# Designing a minibinder for molybdopterin synthase

The target is molybdopterin synthase catalytic subunit 1 from Actinomycetes: MSEHAGEQAAASGQVRLADIRETPLSVDEVLAAVSEAAVGGVTLFVGTVRDHDSDRSVTALDYSAHPTALDRLRGVLDAVARRHPGVVLAAVHRVGRLEIGEAAVVVAAAAAHRGQAFDASRELIDDLKASVPIWKHQLFSDGTEEWVGTP

The starting design is a 72-residue minibinder: MKLSEEVVKEAIKLIEKLSTPTSNEYWFQLVPFKDSKGNDKLLVFAYDSDDDGEYYVVAIYDTKTKKLKRIR

In silico complex, binder last:
């Protein structure tokens, strides 16, 4: 117990939650993961799915993850934490079928002040999109399909 | 922190009426703060993740009155 609490938390950023879920995400869960660290400031990031892309309505949405996606997600979070000493991070990504308006990703960052939390959460989202192999399959009302996102 | 899932969902619902992104991903950054009178507010940024030139709305959500006001 004592060896995990004291020395390393003070020196570097921390990851309190990193997961990929097939069920609806909980903003409250993600906020709770960083709440004890939010003495200075917290930033929440929510990515949602819309019913419109260009001029076509979306009728079906699925997120798919490569089997390595969770390890990659954790790696991305760890890297951001190293670049932002003192920041506490939580992130969850949803996979499977989503309804329009549901959250595909929820991220929270807590830091000594709001600017640090904001910057860390933005870097994390950019890095997740670039590096974590999760992508979206859309079926449109005209019957066309698209794969969106990056590995 | 005074942020909750219910507050977040209400703020997102309101700010979506102010913007029309060109992609199927609409990103929100939400920063809780207290104004000079101590009232709980939420600064909300709406951002299109696929294009840095796409709709970027900045608004303040008042958690007490449940109203959102665009500021940029």
């Amino acid at each position: 117990m004592s060896e995990h609490a004291g020395e390393q938390a003070a020196a570097s950023g921390q990851v309190r939650l990193a997961d990929i879920r097939e069920t609806p995400l909980s903003v409250d869960e993600v906020l709770a993961a960083v709440s004890e660290a939010a003495v200075g400031g917290v930033t929440l990031f929510v990515g949602t799915v819309r019913d419109h892309d260009s001029d076509r309505s979306v009728t079906a949405l699925d997120y798919s993850a490569h089997p390595t996606a969770l390890d990659r997600l954790r790696g991305v979070l760890d890297a951001v934490a190293r670049r932002h000493p003192g920041v506490v991070l939580a992130a969850v990504h949803r996979v499977g079928r989503l309804e329009i308006g549901e959250a595909a990703v929820v991220v929270a960052a807590a830091a000594a002040h709001r600017g640090q939390a904001f910057d860390a959460s933005r870097e994390l989202i950019d890095d997740l999109k670039a590096s974590v192999p999760i992508w979206k399959h859309q079926l449109f009302s005209d019957g066309t399909e698209e794969w969106v996102g990056t590995p | 922190m005074k942020l909750s899932e219910e507050v977040v969902k209400e703020a997102i619902k309101l700010i979506e009426k102010l913007s029309t992104p060109t992609s199927n991903e609409y990103w929100f950054q939400l920063v809780p703060f207290k104004d000079s009178k101590g009232n709980d507010k939420l600064l909300v940024f709406a951002y299109d993740s696929d294009d840095d030139g796409e709709y970027y709305v900045v608004a303040i959500y008042d958690t007490k009155t449940k109203k959102l006001k665009r500021i940029r």

The site centers on an exposed target strand running from Val42 toward Arg50, which pairs with the binder's first strand. On one side, target Phe45 and a helix carrying Arg114, Phe118, Ile125 and Lys129 form a hydrophobic patch bordered by charges. On the other, target Val27, Asp28 and Leu31 meet the binder's N-terminal end.

Every structure and outcome here comes from computation, with no assay behind it. All mutations are in the binder, and each trial is compared with the current lead, initially the starting design.

1. What do p.Ser4His, p.Glu5His and p.Phe28Arg do together? Predicted affinity decreases sharply. Binder Glu5 hydrogen bonds to the backbone of target Val27 and Asp28, whereas His5 only grazes them. Binder Arg28 preserves the strand pairing but loses the phenylalanine's contact with target Thr48. Either loss could matter, while position 4 makes little contact before or after.

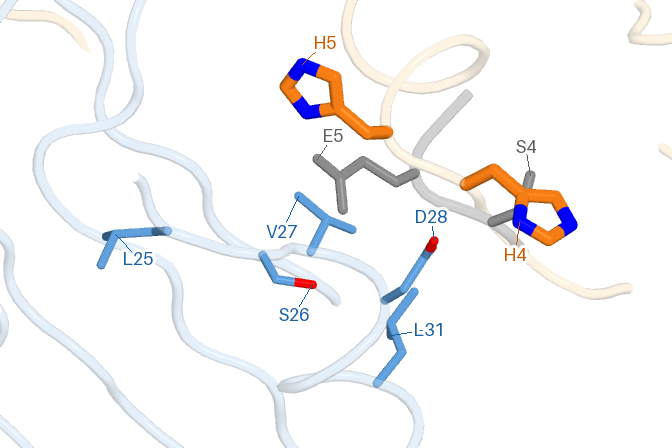
Mutations p.Glu5His and p.Ser4His near target Val27, Asp28 and Leu31, with old side chains gray, new ones orange and target residues blue. These views use one predicted model apiece and draw its polar contacts as dashes; the description keeps to bonds found in a majority of the models.

2. How do p.Tyr26Leu and p.Gln29Leu fare? The calculation favors them, and this becomes the current lead. Binder Leu26 keeps the tyrosine's contacts with target Thr48 and Arg50. Binder Leu29 lies against target Phe45 and Phe118, as glutamine did, and also reaches Thr43. Replacing a polar amide with hydrocarbon plausibly suits this aromatic patch, although neither mutation is tested alone.

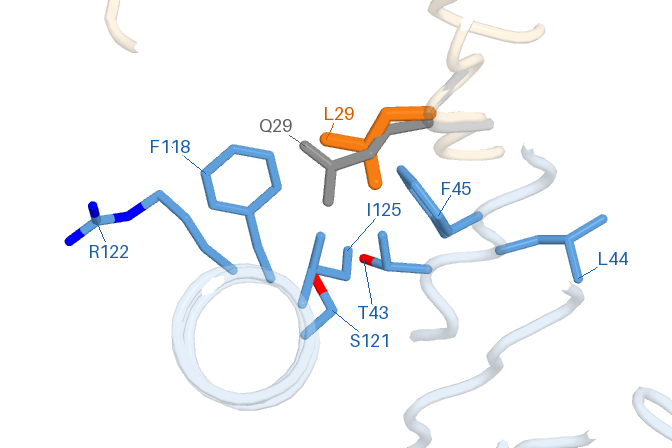
Mutation p.Gln29Leu among target Thr43, Phe45 and Phe118.

3. What about p.Ser23Gly with p.Leu26Gln? Predicted affinity is essentially unchanged, so the current lead stays. Binder position 23 remains at the fringe of the interface. Binder Gln26 still pairs with target Thr48, giving up some hydrogen bonding there while adding a bond to Arg50, which may be an even trade.

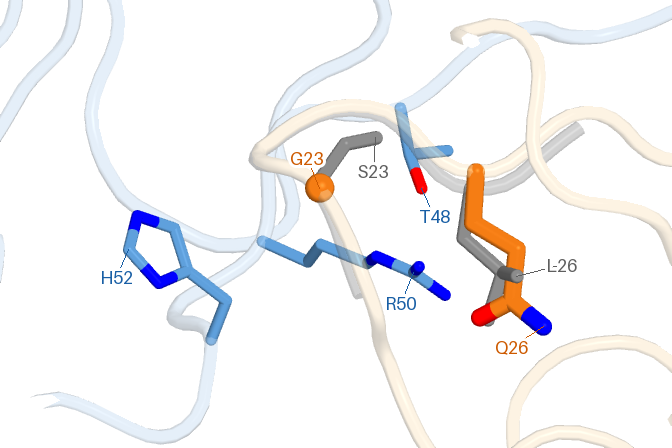
Mutations p.Leu26Gln and p.Ser23Gly beside target Thr48, Arg50 and His52.

4. What happens when p.Ser23Gly accompanies p.Asn24Ser and p.Tyr47Leu? The set is disfavored by the calculation. Binder Asn24 hydrogen bonds to target His52 and Gln138 and touches Leu61, but the shorter serine retains only the backbone pairing with Arg50. Binder Leu47 loses the tyrosine's faint contacts. Since Gly23 was tolerated in trial 3, the lost asparagine is a reasonable suspect.

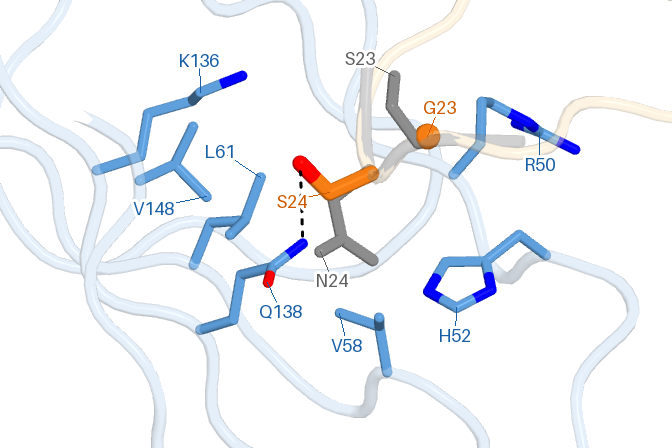
Mutations p.Asn24Ser and p.Ser23Gly near target Arg50, His52, Leu61 and Gln138.

5. Where do p.Leu29Val, p.Phe33Asp and p.Asp50Glu take the design? Predicted affinity falls steeply. Binder Val29 still meets target Phe118 but no longer reaches Thr43 or Phe45, and binder Glu50 drifts from target Lys129. Binder Asp33 replaces ring packing against target Arg114 with a salt bridge, which apparently cannot offset the lost nonpolar contact.

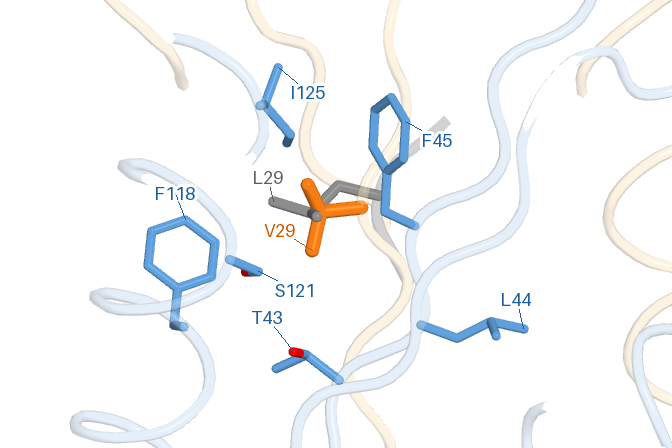
Mutation p.Leu29Val facing target Thr43, Phe45 and Phe118.

6. What comes of p.Ser4Val, p.Leu26Tyr and p.Pro32Asp? The calculation strongly disfavors them and cannot place the binder reliably, so new contacts are unknown. Tyr26 was accommodated in the starting design, and Ser4 hardly touches the target. Suspicion therefore falls on binder Asp32, which puts a charge where proline rested against hydrophobic target Val42.

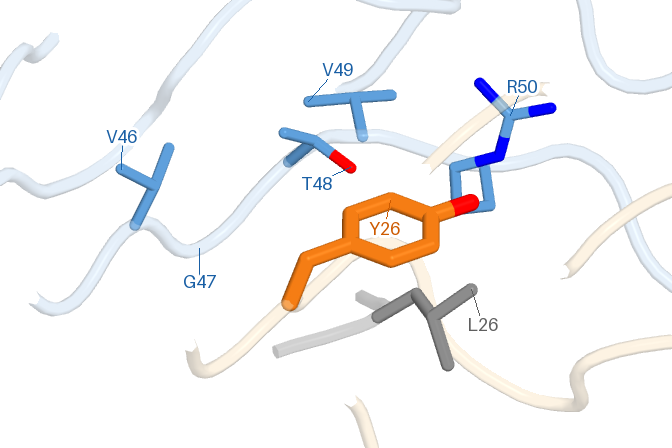
Mutation p.Leu26Tyr near target Thr48 and Arg50, with the variant laid onto the earlier design's pose.

7. How does the design respond to p.Leu3Phe, p.Glu5Gln and p.Phe33Arg? Predicted affinity decreases greatly. The binder shifts on the target, and its Phe3 touches target Val42 in place of Leu44. Binder Gln5 loses the glutamate's hydrogen bonds. Binder Arg33 abandons target Arg114, perhaps because the positive charges repel.

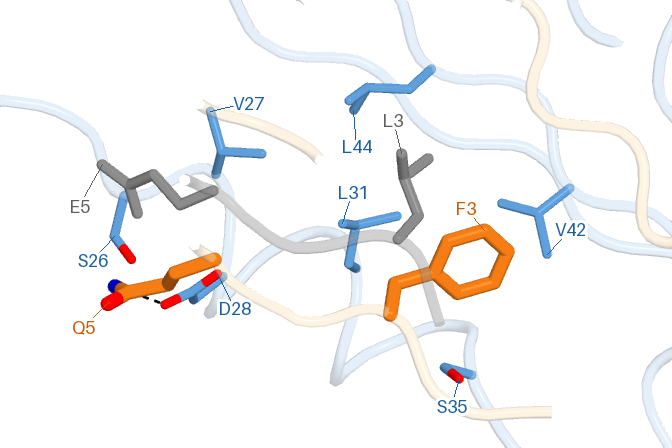
Mutations p.Glu5Gln and p.Leu3Phe near target Asp28, Leu31, Val42 and Leu44.

8. What is the effect of p.Ile12Glu, p.Leu26Ser and p.Leu30Trp? They are heavily disfavored by the calculation. No dependable binding arrangement emerges, leaving only the old contacts as clues. Binder Ile12 covers target Val46, an awkward neighbor for a carboxylate. Serine offers less surface to target Arg50, and tryptophan may be too bulky beside target Leu44.

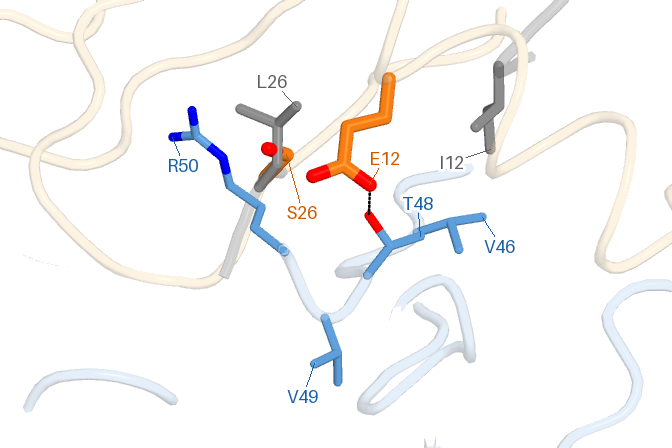
Mutations p.Leu26Ser and p.Ile12Glu with target Val46, Thr48 and Arg50.

9. How do p.Ser4Gln, p.Glu5Asn and p.Phe28Met compare? Predicted affinity decreases. Binder Gln4 stays peripheral, and Met28 loses the ring's contact with target Thr48. Binder Asn5 removes a like charge near target Asp28, but also the side-chain hydrogen bonds to the target backbone. Those bonds may be worth more than the repulsion costs.

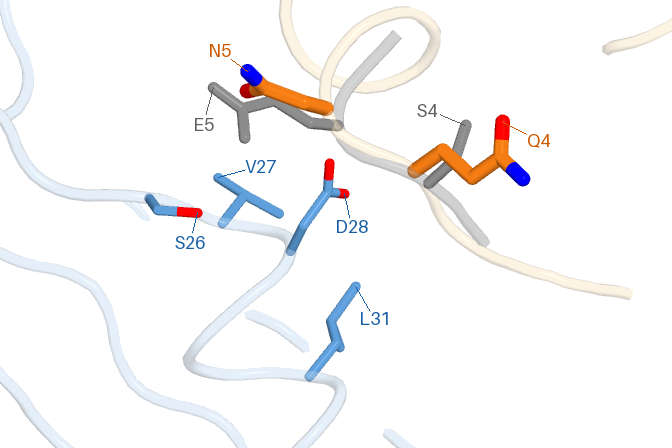
Mutations p.Glu5Asn and p.Ser4Gln beside target Val27, Asp28 and Leu31.

10. What follows from p.Glu5Lys, p.Asn24Gln and p.Pro32Asp? Predicted affinity drops a long way, and the binder's position becomes uncertain. Lysine might seem a natural partner for target Asp28, but it cannot accept hydrogen bonds from the backbone as glutamate does. Binder Asp32 also recurs from trial 6, so the blame cannot be assigned to one mutation.

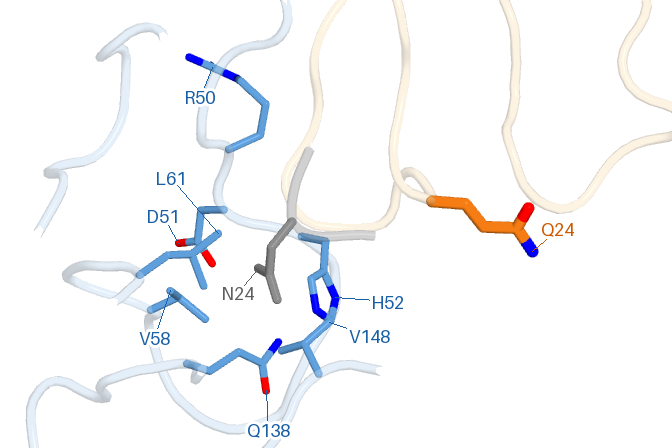
Mutation p.Asn24Gln near target Arg50, His52 and Gln138, with the variant laid onto the earlier design's pose.

11. And p.Glu5Arg, p.Leu26Tyr and p.Phe33Glu? The calculation disfavors this set by a wide margin, with no trustworthy complex to inspect. On paper, binder Arg5 complements target Asp28 and binder Glu33 complements target Arg114. They displace the hydrogen bonds of Glu5 and the packing of Phe33, however, which suggests that matching charges is not enough.

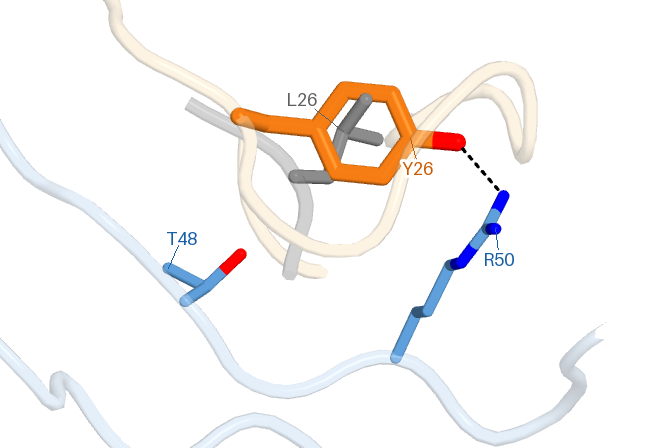
Mutation p.Leu26Tyr with target Thr48 and Arg50.

12. What do p.Trp27Phe, p.Pro32Leu and p.Gly53Trp bring? Predicted affinity increases, and the variant becomes the current lead. Binder Phe27 stays against target Phe45 but releases Ile125 and Lys129. The new binder Trp53 covers target Phe45, Arg122, Ile125 and Asp126, hydrogen bonding to the last, while binder Asp50 forms a salt bridge with Lys129. The smaller ring at 27 may make room for Trp53. Binder Leu32, which unlike proline has a backbone NH, extends the strand pairing to target Val42.

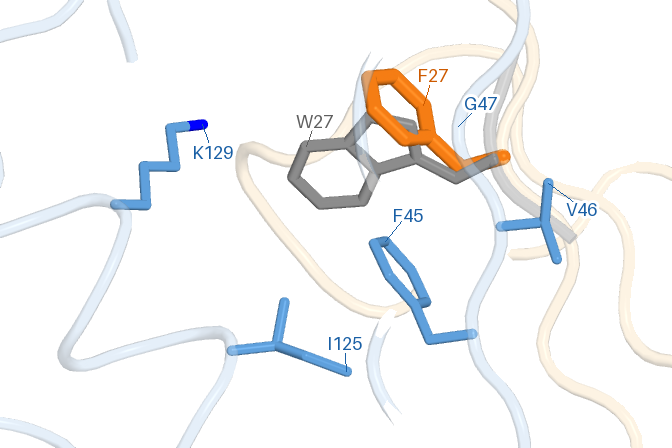
Mutation p.Trp27Phe among target Phe45, Gly47, Ile125 and Lys129.

13. How are p.Asn24Gln, p.Val31Gln and p.Phe33Lys received? The calculation disfavors them. Binder Gln24 trades a hydrogen bond to target Lys136 for one to Gln138, and binder Gln31 adds bonds to target Thr43 and Arg114. However, binder Lys33 sets a positive charge beside Arg114, and binder Leu32 loses its pairing with target Val42. These costs may outweigh the new polar contacts.

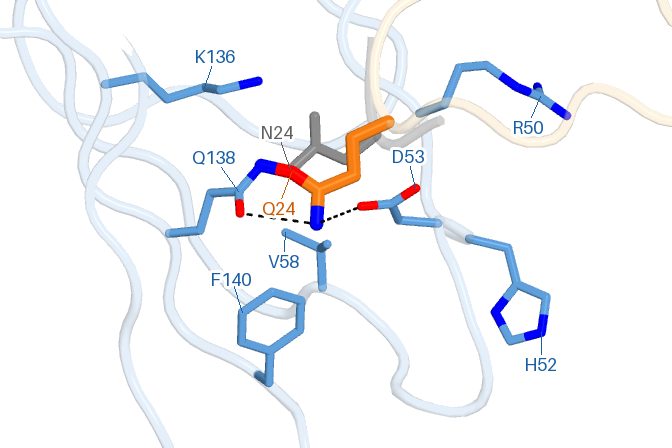
Mutation p.Asn24Gln near target Arg50, Val58, Lys136 and Gln138.

14. What results from p.Ser4Asn, p.Phe28Tyr and p.Leu30Phe? They are favored by the calculation and carried forward in the current lead. Binder Asn4 remains marginal, Tyr28 keeps the pairing with target Val46, and Phe30 lies against target Leu44 as leucine did. Binder Leu32 gains packing with target Val42, while binder Val8 leaves Leu44. These small changes do not clearly explain the gain.

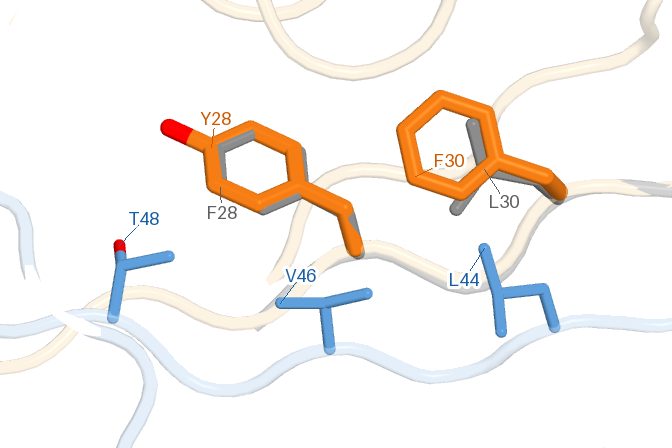
Mutations p.Leu30Phe and p.Phe28Tyr along target Leu44, Val46 and Thr48.

15. What do p.Asn24Asp, p.Phe30Leu and p.Leu32Arg change? Predicted affinity decreases substantially. Binder Asp24 gains a salt bridge with target Lys136, and Leu30 keeps the same partner as phenylalanine. Binder Arg32 hydrogen bonds to the backbone of target Ala38 but loses side-chain packing with Val42. As in trials 6 and 10, a charge at position 32 may be a poor match for that valine.

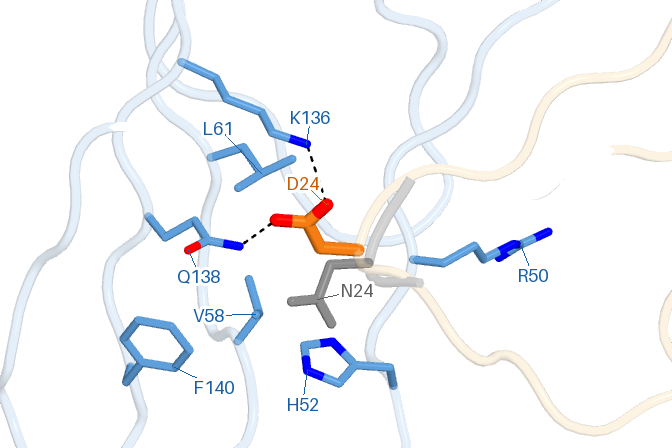
Mutation p.Asn24Asp near target His52, Leu61, Lys136 and Gln138.

16. How do p.Thr20Ser, p.Ser23Trp and p.Leu26Asn perform? The combination is disfavored by the calculation. Binder Ser20 loses a faint contact with target Arg50, and Trp23 merely brushes the target loop, without the backbone hydrogen bond Ser23 made to Arg50. Binder Asn26 keeps leucine's contacts, so the cost may lie in the binder's loop.

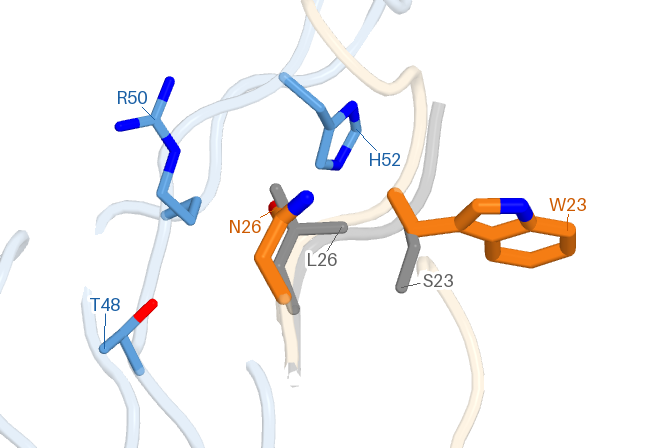
Mutations p.Leu26Asn and p.Ser23Trp beside target Thr48, Arg50 and His52.

The best design comes from trial 14 and also carries the mutations of trials 2 and 12. Its interface is modelled with confidence, and its predicted affinity is far above that of the starting design.

Its sequence is: MKLNEEVVKEAIKLIEKLSTPTSNELFYLFVLFKDSKGNDKLLVFAYDSDDDWEYYVVAIYDTKTKKLKRIR

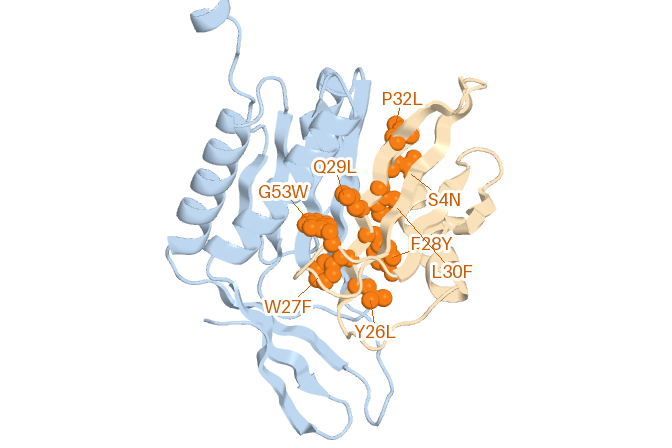
The final complex, with the target pale blue, the binder pale orange and side chains that differ from the start as orange spheres.

So what does this target want? The predictions favor a binder strand that pairs with the target from Val42 to Arg50, through binder positions 24, 26, 28, 30 and 32. They favor mostly nonpolar side chains along it: Leu29 and Val31 against target Phe118, Phe30 against Leu44, Leu32 against Val42, and Phe33 against Arg114. Binder Phe27 and Trp53 together cover target Phe45, an aromatic ring is preferred at binder 28, and position 26 is more forgiving.

At the edges, the predictions favor keeping binder Glu5 by the target's Val27 and Asp28 backbone, Asn24 by Arg50, and Asp50 by Lys129. They argue against charges at binder positions 12, 28, 32 and 33, shortening Leu29, and tryptophan at 30, even where a mutation offers a salt bridge. Because the mutations came in groups, each preference is an inference from combinations.